Designing a nanobody against a DUF4440 protein

The target is a DUF4440 domain-containing protein from Adineta steineri, or possibly one domain of it: MTLPLTPSELSAALSSSFEEDKDLLGTHPNPLQMTDEQAKAIVEAGNRYYLRLHWGRQFDEQLMNCFSKHVHVYENGFPGGPSIGREPLGRAIKDDYLDGKLYMTNLKVHEVIRTGQYLLEWSTWEENDGEKGYYSIVWIYEDGLWRRKWEIFT

The starting binder is a 120-residue nanobody: QVQLVETGGGLVQAGGSLRLSCAASGNIFEINRMGWFRQAPGKQRELVAAISRNGFITYADSVKGRFTISRDNTKGSVYLQMNSLKPEDTAVYYCAANLKGRKYGLYAYWGRGTQVTVSS

The two are predicted to dock like this:
Amino acid sequence: MTLPLTPSELSAALSSSFEEDKDLLGTHPNPLQMTDEQAKAIVEAGNRYYLRLHWGRQFDEQLMNCFSKHVHVYENGFPGGPSIGREPLGRAIKDDYLDGKLYMTNLKVHEVIRTGQYLLEWSTWEENDGEKGYYSIVWIYEDGLWRRKWEIFT
Amino acid sequence: QVQLVETGGGLVQAGGSLRLSCAASGNIFEINRMGWFRQAPGKQRELVAAISRNGFITYADSVKGRFTISRDNTKGSVYLQMNSLKPEDTAVYYCAANLKGRKYGLYAYWGRGTQVTVSS
Repeated sequence: MTLPLTPSELSAALSSSFEEDKDLLGTHPNPLQMTDEQAKAIVEAGNRYYLRLHWGRQFDEQLMNCFSKHVHVYENGFPGGPSIGREPLGRAIKDDYLDGKLYMTNLKVHEVIRTGQYLLEWSTWEENDGEKGYYSIVWIYEDGLWRRKWEIFT
Repeated sequence: QVQLVETGGGLVQAGGSLRLSCAASGNIFEINRMGWFRQAPGKQRELVAAISRNGFITYADSVKGRFTISRDNTKGSVYLQMNSLKPEDTAVYYCAANLKGRKYGLYAYWGRGTQVTVSS
């Protein structure tokens, strides 16, 4: 098995800057007034912004800026029901990622759909331990940024 | 579904050792990460150590160098060797697992816990 790229190498490979991606997340608050291409660009910038914070282990900023105050995470087979809010999600994220040995290596967007006030994302995630999966996210414009409101794993 | 059962807890003097075991049953080949968490009275649950199916290991800073996690994927078992125990390690220790295909470290399955008490 080949060794995965390190967090530093992954961050260096991105073509856009941290500030460019954050700025794009603050644009186009009304999906009815954006193109499909703009919608995908916003979600992709949001994923790069998320990944840089993840690789830098800046989990508090990640929770504050990338997730709605009322974020819901639903997982098939989760016996306690959905995780609701930033605080329980932050504990779960830190449980696995805080020491930096395990990390996501990719978030690949397949499709973004504009509907009402939301952007709907369908994507693949990958980690350096070879784990991967699909996810869907409902994005909402909140407090000047596009943020994750509902996340569903199947 | 997955069921988890912890064994190996007990009372030990400071400086001593204990080995915790966790046996998984059910859909054990769908498990990705297994780990140990602990909760002392009046405190929040905290991660102690975790290990993925592919052998990626994490430790809490407070246990690095003293505790060793290991795993037998074929048995669905995870182990925690705890050496140089301190009174501060006193807690209920829980085995936990998540499934393949999960993006966050959301542990879906939990054992009922085993008490570890370290006397001074």

The target site combines acidic residues, including Glu75, Asp95, Asp96, Glu127, Asp129 and Glu131, with aromatic and aliphatic ones such as Tyr50, Phe67, Ile93, Trp125 and Tyr134. Numbering runs sequentially along each chain, without an antibody scheme. All structures and outcomes here are model predictions, not experimental results. Each trial makes replacements in the best nanobody so far, called the parent.

1. What happens on changing asparagine 32 to isoleucine and lysine 103 to tyrosine? Predicted affinity is lower, so the parent stays. In the binder's CDR3 loop, Lys103 lies against target Met104 and Trp125 and forms a salt bridge with Glu151, which tyrosine cannot do. Binder Asn32, in CDR1, only grazes the target. The variant cannot be placed reliably, so lost charge pairing is just one possible cause.

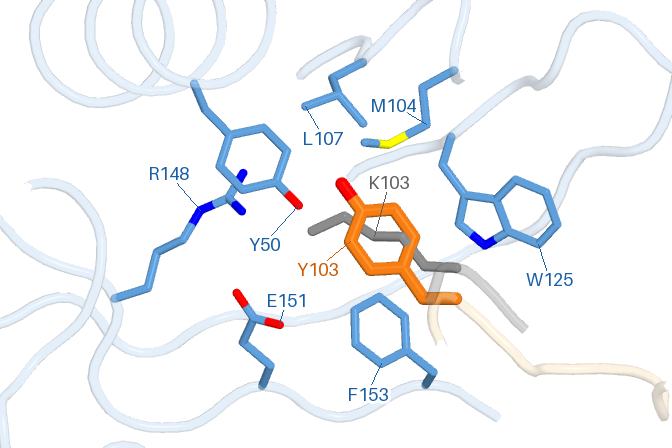
Lysine 103 to tyrosine, with the old side chain gray, the new one orange, and target residues including Met104, Trp125 and Glu151 blue. Only one of the repeated predictions is pictured each time, with dashes for its possible hydrogen bonds; the text goes by what most predictions agree on, which may be fewer bonds.

2. How about threonine 58 to arginine with arginine 102 to alanine? This is expected to be a stronger binder and becomes the parent. In CDR2, Thr58 hardly reaches the target, whereas the long, positive Arg58 forms a salt bridge with target Asp96. Binder Ala102 gives up arginine's bonds to target Glu75 and Asn76, while binder Arg53 gains a bridge to target Glu131. The gains plausibly outweigh the losses.

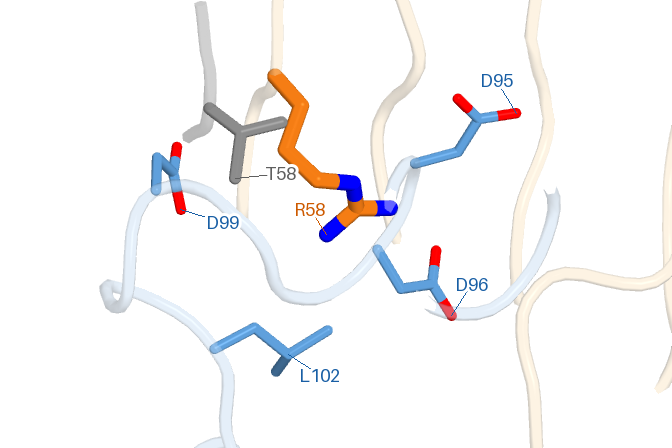
Threonine 58 to arginine, near target Asp95, Asp96, Asp99 and Leu102.

3. What do glycine 101 to serine and alanine 108 to leucine do in CDR3? Predicted affinity is higher, and both carry forward. Ser101 rests against target Tyr134, losing glycine's backbone hydrogen bond to Trp125. Where alanine made little contact, Leu108 meets target Tyr74 and Phe153 and pairs its backbone with Asn76. The whole binder shifts, and its residues 100 and 102 bond to the backbone of target Tyr134, so the benefit may come from reseating the loop.

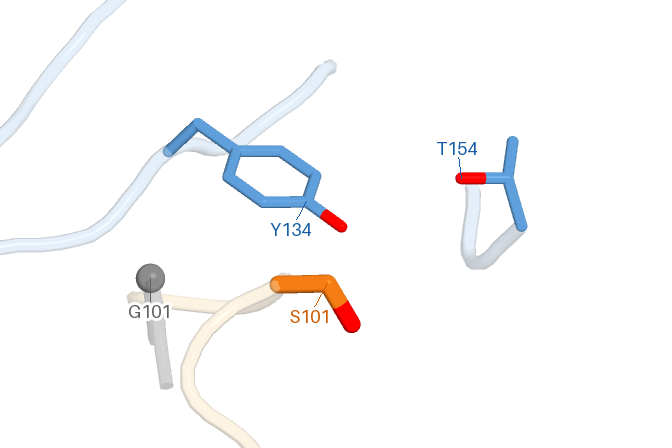
Glycine 101 to serine beside target Tyr134 and Thr154, with the old binder laid onto the new pose.

4. What follows from arginine 58 to threonine, lysine 103 to proline and leucine 106 to serine? A much weaker binder is expected, and the parent stays. Arg58 and Lys103 form salt bridges with target Asp96 and Glu127, respectively, while binder Leu106 covers Ala92 and Ile93 on a target helix. The variant sheds both positive charge and hydrophobic surface, but has no dependable structure to show which matters.

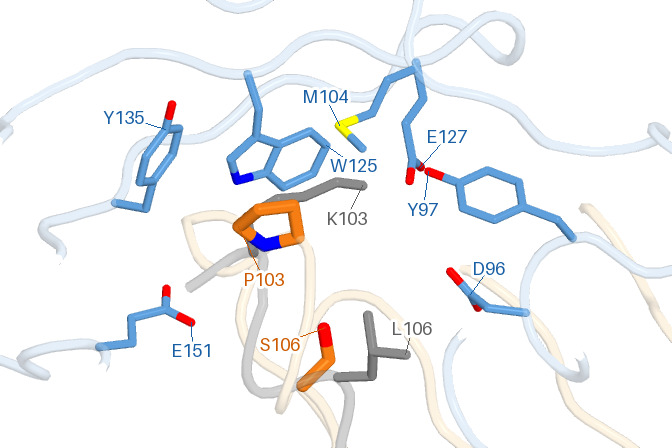
Lysine 103 to proline and leucine 106 to serine, overlaid on the parent's pose near target Asp96, Trp125 and Glu127.

5. How do arginine 33 to lysine, arginine 53 to tyrosine and alanine 102 to glutamine fare? Predicted affinity is far lower, and none is kept. The parent's Arg33 bridges target Asp96 and Glu127, its Ala102 sits against target Phe153, and its Arg53 makes little contact. Lysine may not span those acids as arginine does, though the variant's placement is too uncertain to tell.

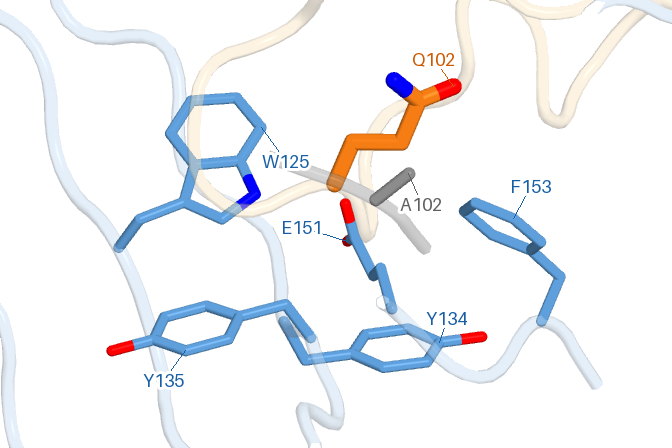
Alanine 102 to glutamine, overlaid on the parent's pose near target Trp125, Tyr134 and Phe153.

6. What about asparagine 54 to leucine, serine 101 to threonine and glycine 105 to glutamine? The variant is expected to bind much more weakly and is dropped. Leucine cannot supply the side-chain hydrogen bonds that Asn54 makes to target Asp129 and Glu131. The other replacements add bulk where the binder approaches target Tyr134 and Glu151. Either effect could hurt, but no trustworthy pose emerges.

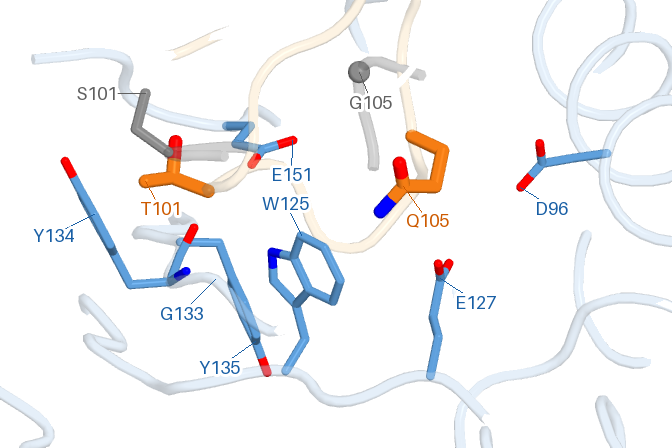
Glycine 105 to glutamine and serine 101 to threonine, overlaid on the parent's pose near target Tyr134, Tyr135 and Glu151.

7. What comes of asparagine 32 to serine and alanine 102 to leucine? Predicted affinity is essentially unchanged, so the parent stays. Binder position 32 remains peripheral. The new leucine keeps alanine's contact with target Phe153 and adds Glu151, but loses the backbone bond to Tyr134. These effects may roughly cancel.

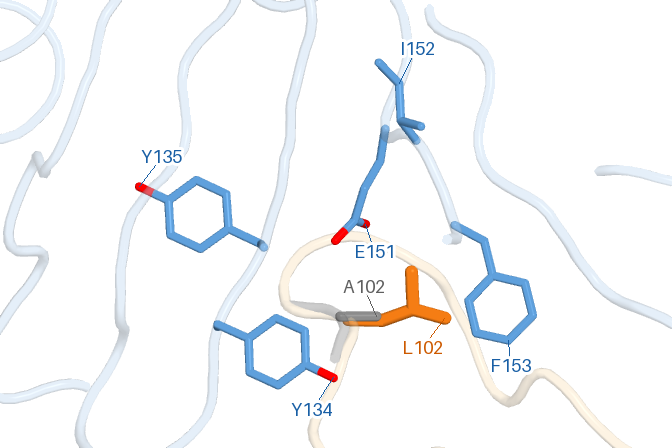
Alanine 102 to leucine, beside target Tyr134, Glu151 and Phe153.

8. How does the binder respond to lysine 100 to leucine and tyrosine 104 to phenylalanine? Its predicted affinity is higher, making this the new parent. Leu100 keeps the backbone pairing with target Tyr134 and adds contact with Trp125 and Glu131. Phe104 loses tyrosine's hydrogen bond to target Arg148 but stays in the pocket lined by Tyr50, Phe67, Tyr135 and Ile137. That largely hydrophobic lining may suit a plain ring, although either replacement could drive the gain.

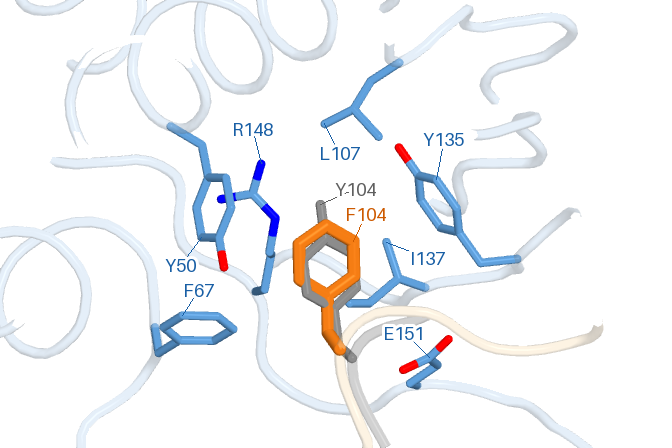
Tyrosine 104 to phenylalanine, among target Tyr50, Phe67, Tyr135, Ile137 and Arg148.

9. What is the effect of phenylalanine 56 to histidine and leucine 108 to serine? Predicted affinity is much lower, and neither is retained. Phe56 leans on target Lys101 and Asp129, whereas His56 finds no lasting contact. Binder Ser108 preserves the backbone bond to target Asn76 but loses leucine's contact with Phe153. Reduced packing at either position is a likely cause.

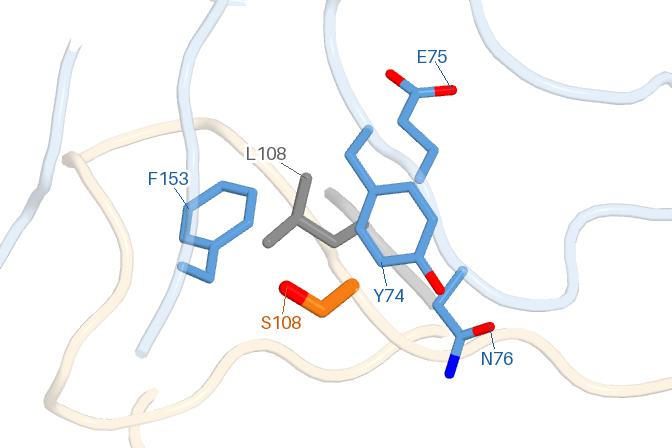
Leucine 108 to serine, near target Tyr74, Asn76 and Phe153.

10. What if the replacements are asparagine 54 to serine, arginine 58 to threonine and phenylalanine 104 to tyrosine? A far weaker binder is predicted, leaving the parent in place. Asn54 hydrogen-bonds to target Asp129, and binder Arg58 now pairs with target Asp99. Shorter, neutral side chains may miss these partners, while tyrosine returns a hydroxyl to the pocket. Without a reliable pose, the cause stays open.

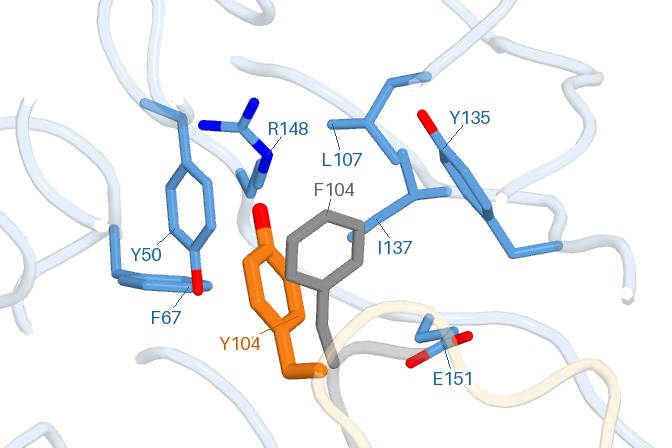
Phenylalanine 104 to tyrosine, overlaid on the parent's pose among target Tyr50, Phe67 and Arg148.

11. How about phenylalanine 56 to asparagine, asparagine 98 to arginine and lysine 103 to proline? The result is expected to be a stronger binder, and all three carry forward. Asn56 hydrogen-bonds to target Asp129 and Glu131, where phenylalanine offered only packing. Binder Arg98 turns a glancing contact into salt bridges with target Asp96 and Glu127. Binder Pro103 gives up lysine's bridge to that same Glu127 and settles against target Tyr135 and Trp150. Arginine may take over lysine's charge role, and the proline shared with trial 4 is tolerated in this setting.

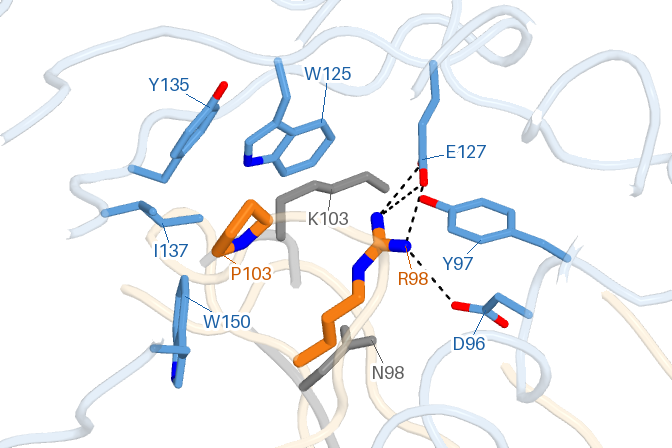
Lysine 103 to proline and asparagine 98 to arginine, near target Asp96, Glu127, Tyr135 and Trp150.

12. What do asparagine 32 to tyrosine and asparagine 54 to arginine bring? Predicted affinity is lower, so the parent stays. Both asparagines hydrogen-bond to target Glu131. In their place, the tyrosine bonds to target Glu127 and the arginine forms a salt bridge with Glu131. However, binder Arg33 loses its bridges to target Glu127 and Asp129, suggesting that the larger newcomers disturb an existing network.

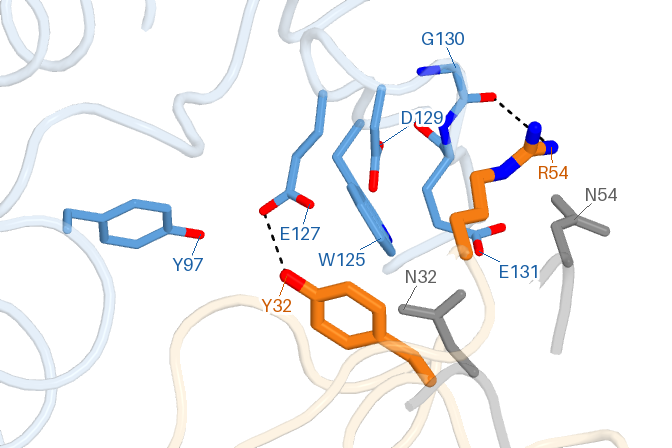
Asparagine 32 to tyrosine and asparagine 54 to arginine, near target Trp125, Glu127, Asp129 and Glu131.

13. What happens with phenylalanine 104 to aspartate and tyrosine 109 to histidine? This variant is expected to be a much weaker binder and is set aside. Asp104 hydrogen-bonds to target Tyr50, but loses the ring's packing and puts a negative charge near target Glu151. Binder His109 touches target Asn76 just as tyrosine does, so the pocket replacement is the likelier cause.

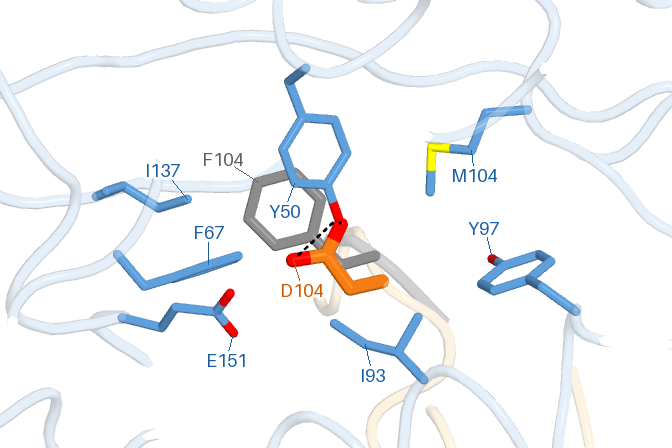
Phenylalanine 104 to aspartate, among target Tyr50, Phe67, Ile137 and Glu151.

14. How do asparagine 54 to tyrosine and arginine 58 to lysine compare with the parent? Predicted affinity is lower, and both are dropped. Tyr54 retains a hydrogen bond to target Glu131. Binder Lys58 keeps the salt bridge to target Asp99 but loses arginine's bonds to the side chain and backbone of Asp96. Arginine's broad guanidinium group may therefore offer more here than charge alone.

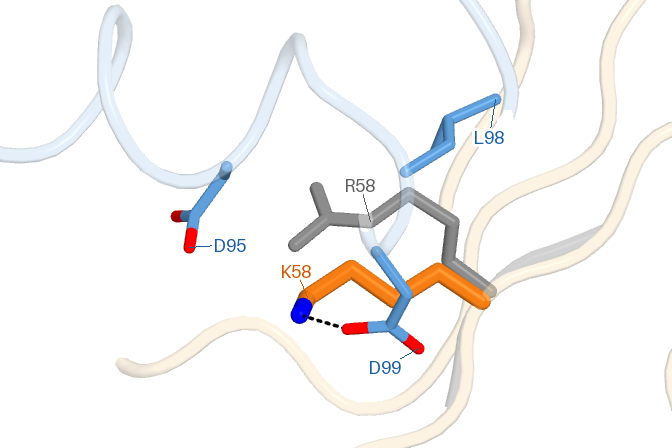
Arginine 58 to lysine near target Asp95, Leu98 and Asp99, with the old binder laid onto the new pose.

15. What results from arginine 98 to asparagine and leucine 100 to methionine? Much weaker binding is expected, and the parent stays. Met100 preserves the backbone bonds to target Trp125 and Tyr134. Binder Asn98 only brushes target Asp96, giving up the salt bridges to it and Glu127. Binder Arg33 also loses its bridge to target Asp129, so a depleted charge network probably explains much of the drop.

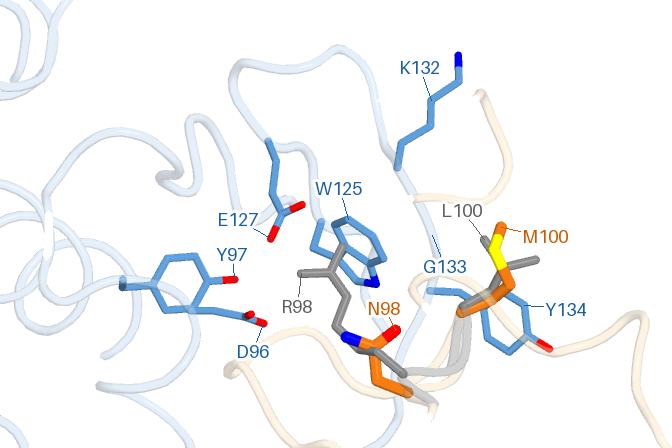
Leucine 100 to methionine and arginine 98 to asparagine, near target Asp96, Trp125, Glu127 and Tyr134.

16. What about serine 101 to threonine with tyrosine 109 to phenylalanine? Predicted affinity is far lower, and neither is kept. The new residues touch the same target partners as the old, Tyr134 and Asn76. Elsewhere, binder Asn32 loses its hold on target Trp125 and Glu131, and binder Arg33 its bridge to target Asp129, while other contacts appear. The contacts do not clearly explain so large a fall.

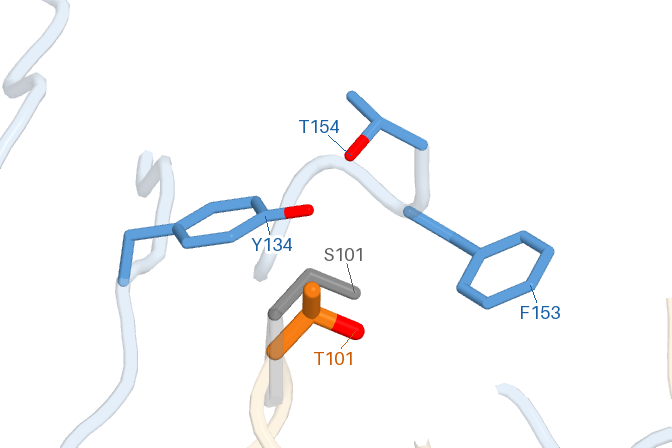
Serine 101 to threonine, beside target Tyr134, Phe153 and Thr154.

The best design comes from trial 11 and also carries the replacements of trials 2, 3 and 8. Its predicted affinity is far higher than that of the starting nanobody, and its interface is modelled with confidence.

Its sequence is: QVQLVETGGGLVQAGGSLRLSCAASGNIFEINRMGWFRQAPGKQRELVAAISRNGNIRYADSVKGRFTISRDNTKGSVYLQMNSLKPEDTAVYYCAARLLSAPFGLYLYWGRGTQVTVSS

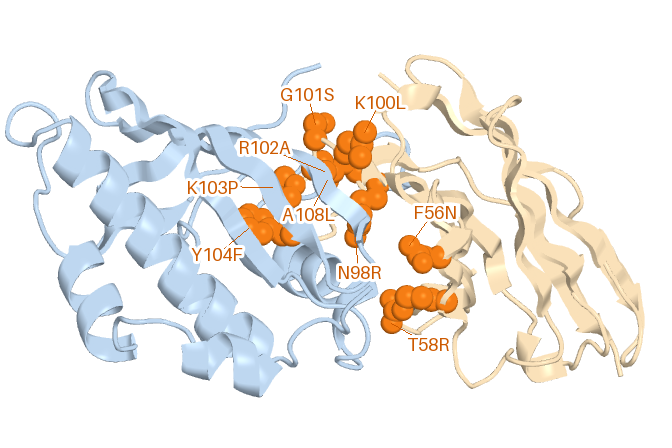
The final complex, with the target pale blue, the binder pale orange, and side chains that differ from the start as orange spheres.

What does this target want? Because replacements come in groups, individual preferences are inferences. The predictions favor arginines at binder positions 33, 58 and 98, facing target Asp96, Asp99, Glu127 and Asp129. Beside them, compact asparagines at binder positions 32, 54 and 56 hydrogen-bond to target Glu131.

In CDR3, they favor phenylalanine at 104 for the pocket, proline at 103 alongside Arg98, and leucines at 106 and 108 for hydrophobic packing. Binder Leu100 and Leu108 anchor the loop through backbone bonds to target Tyr134 and Asn76, respectively, and a small serine suits position 101.

The predictions argue against putting a negative charge in the pocket, shrinking leucine 106 or 108 to serine, shortening the key arginines, or crowding their network with large residues at 32 and 54. Even conservative replacements deserve caution, since they can keep their own contacts while disturbing others.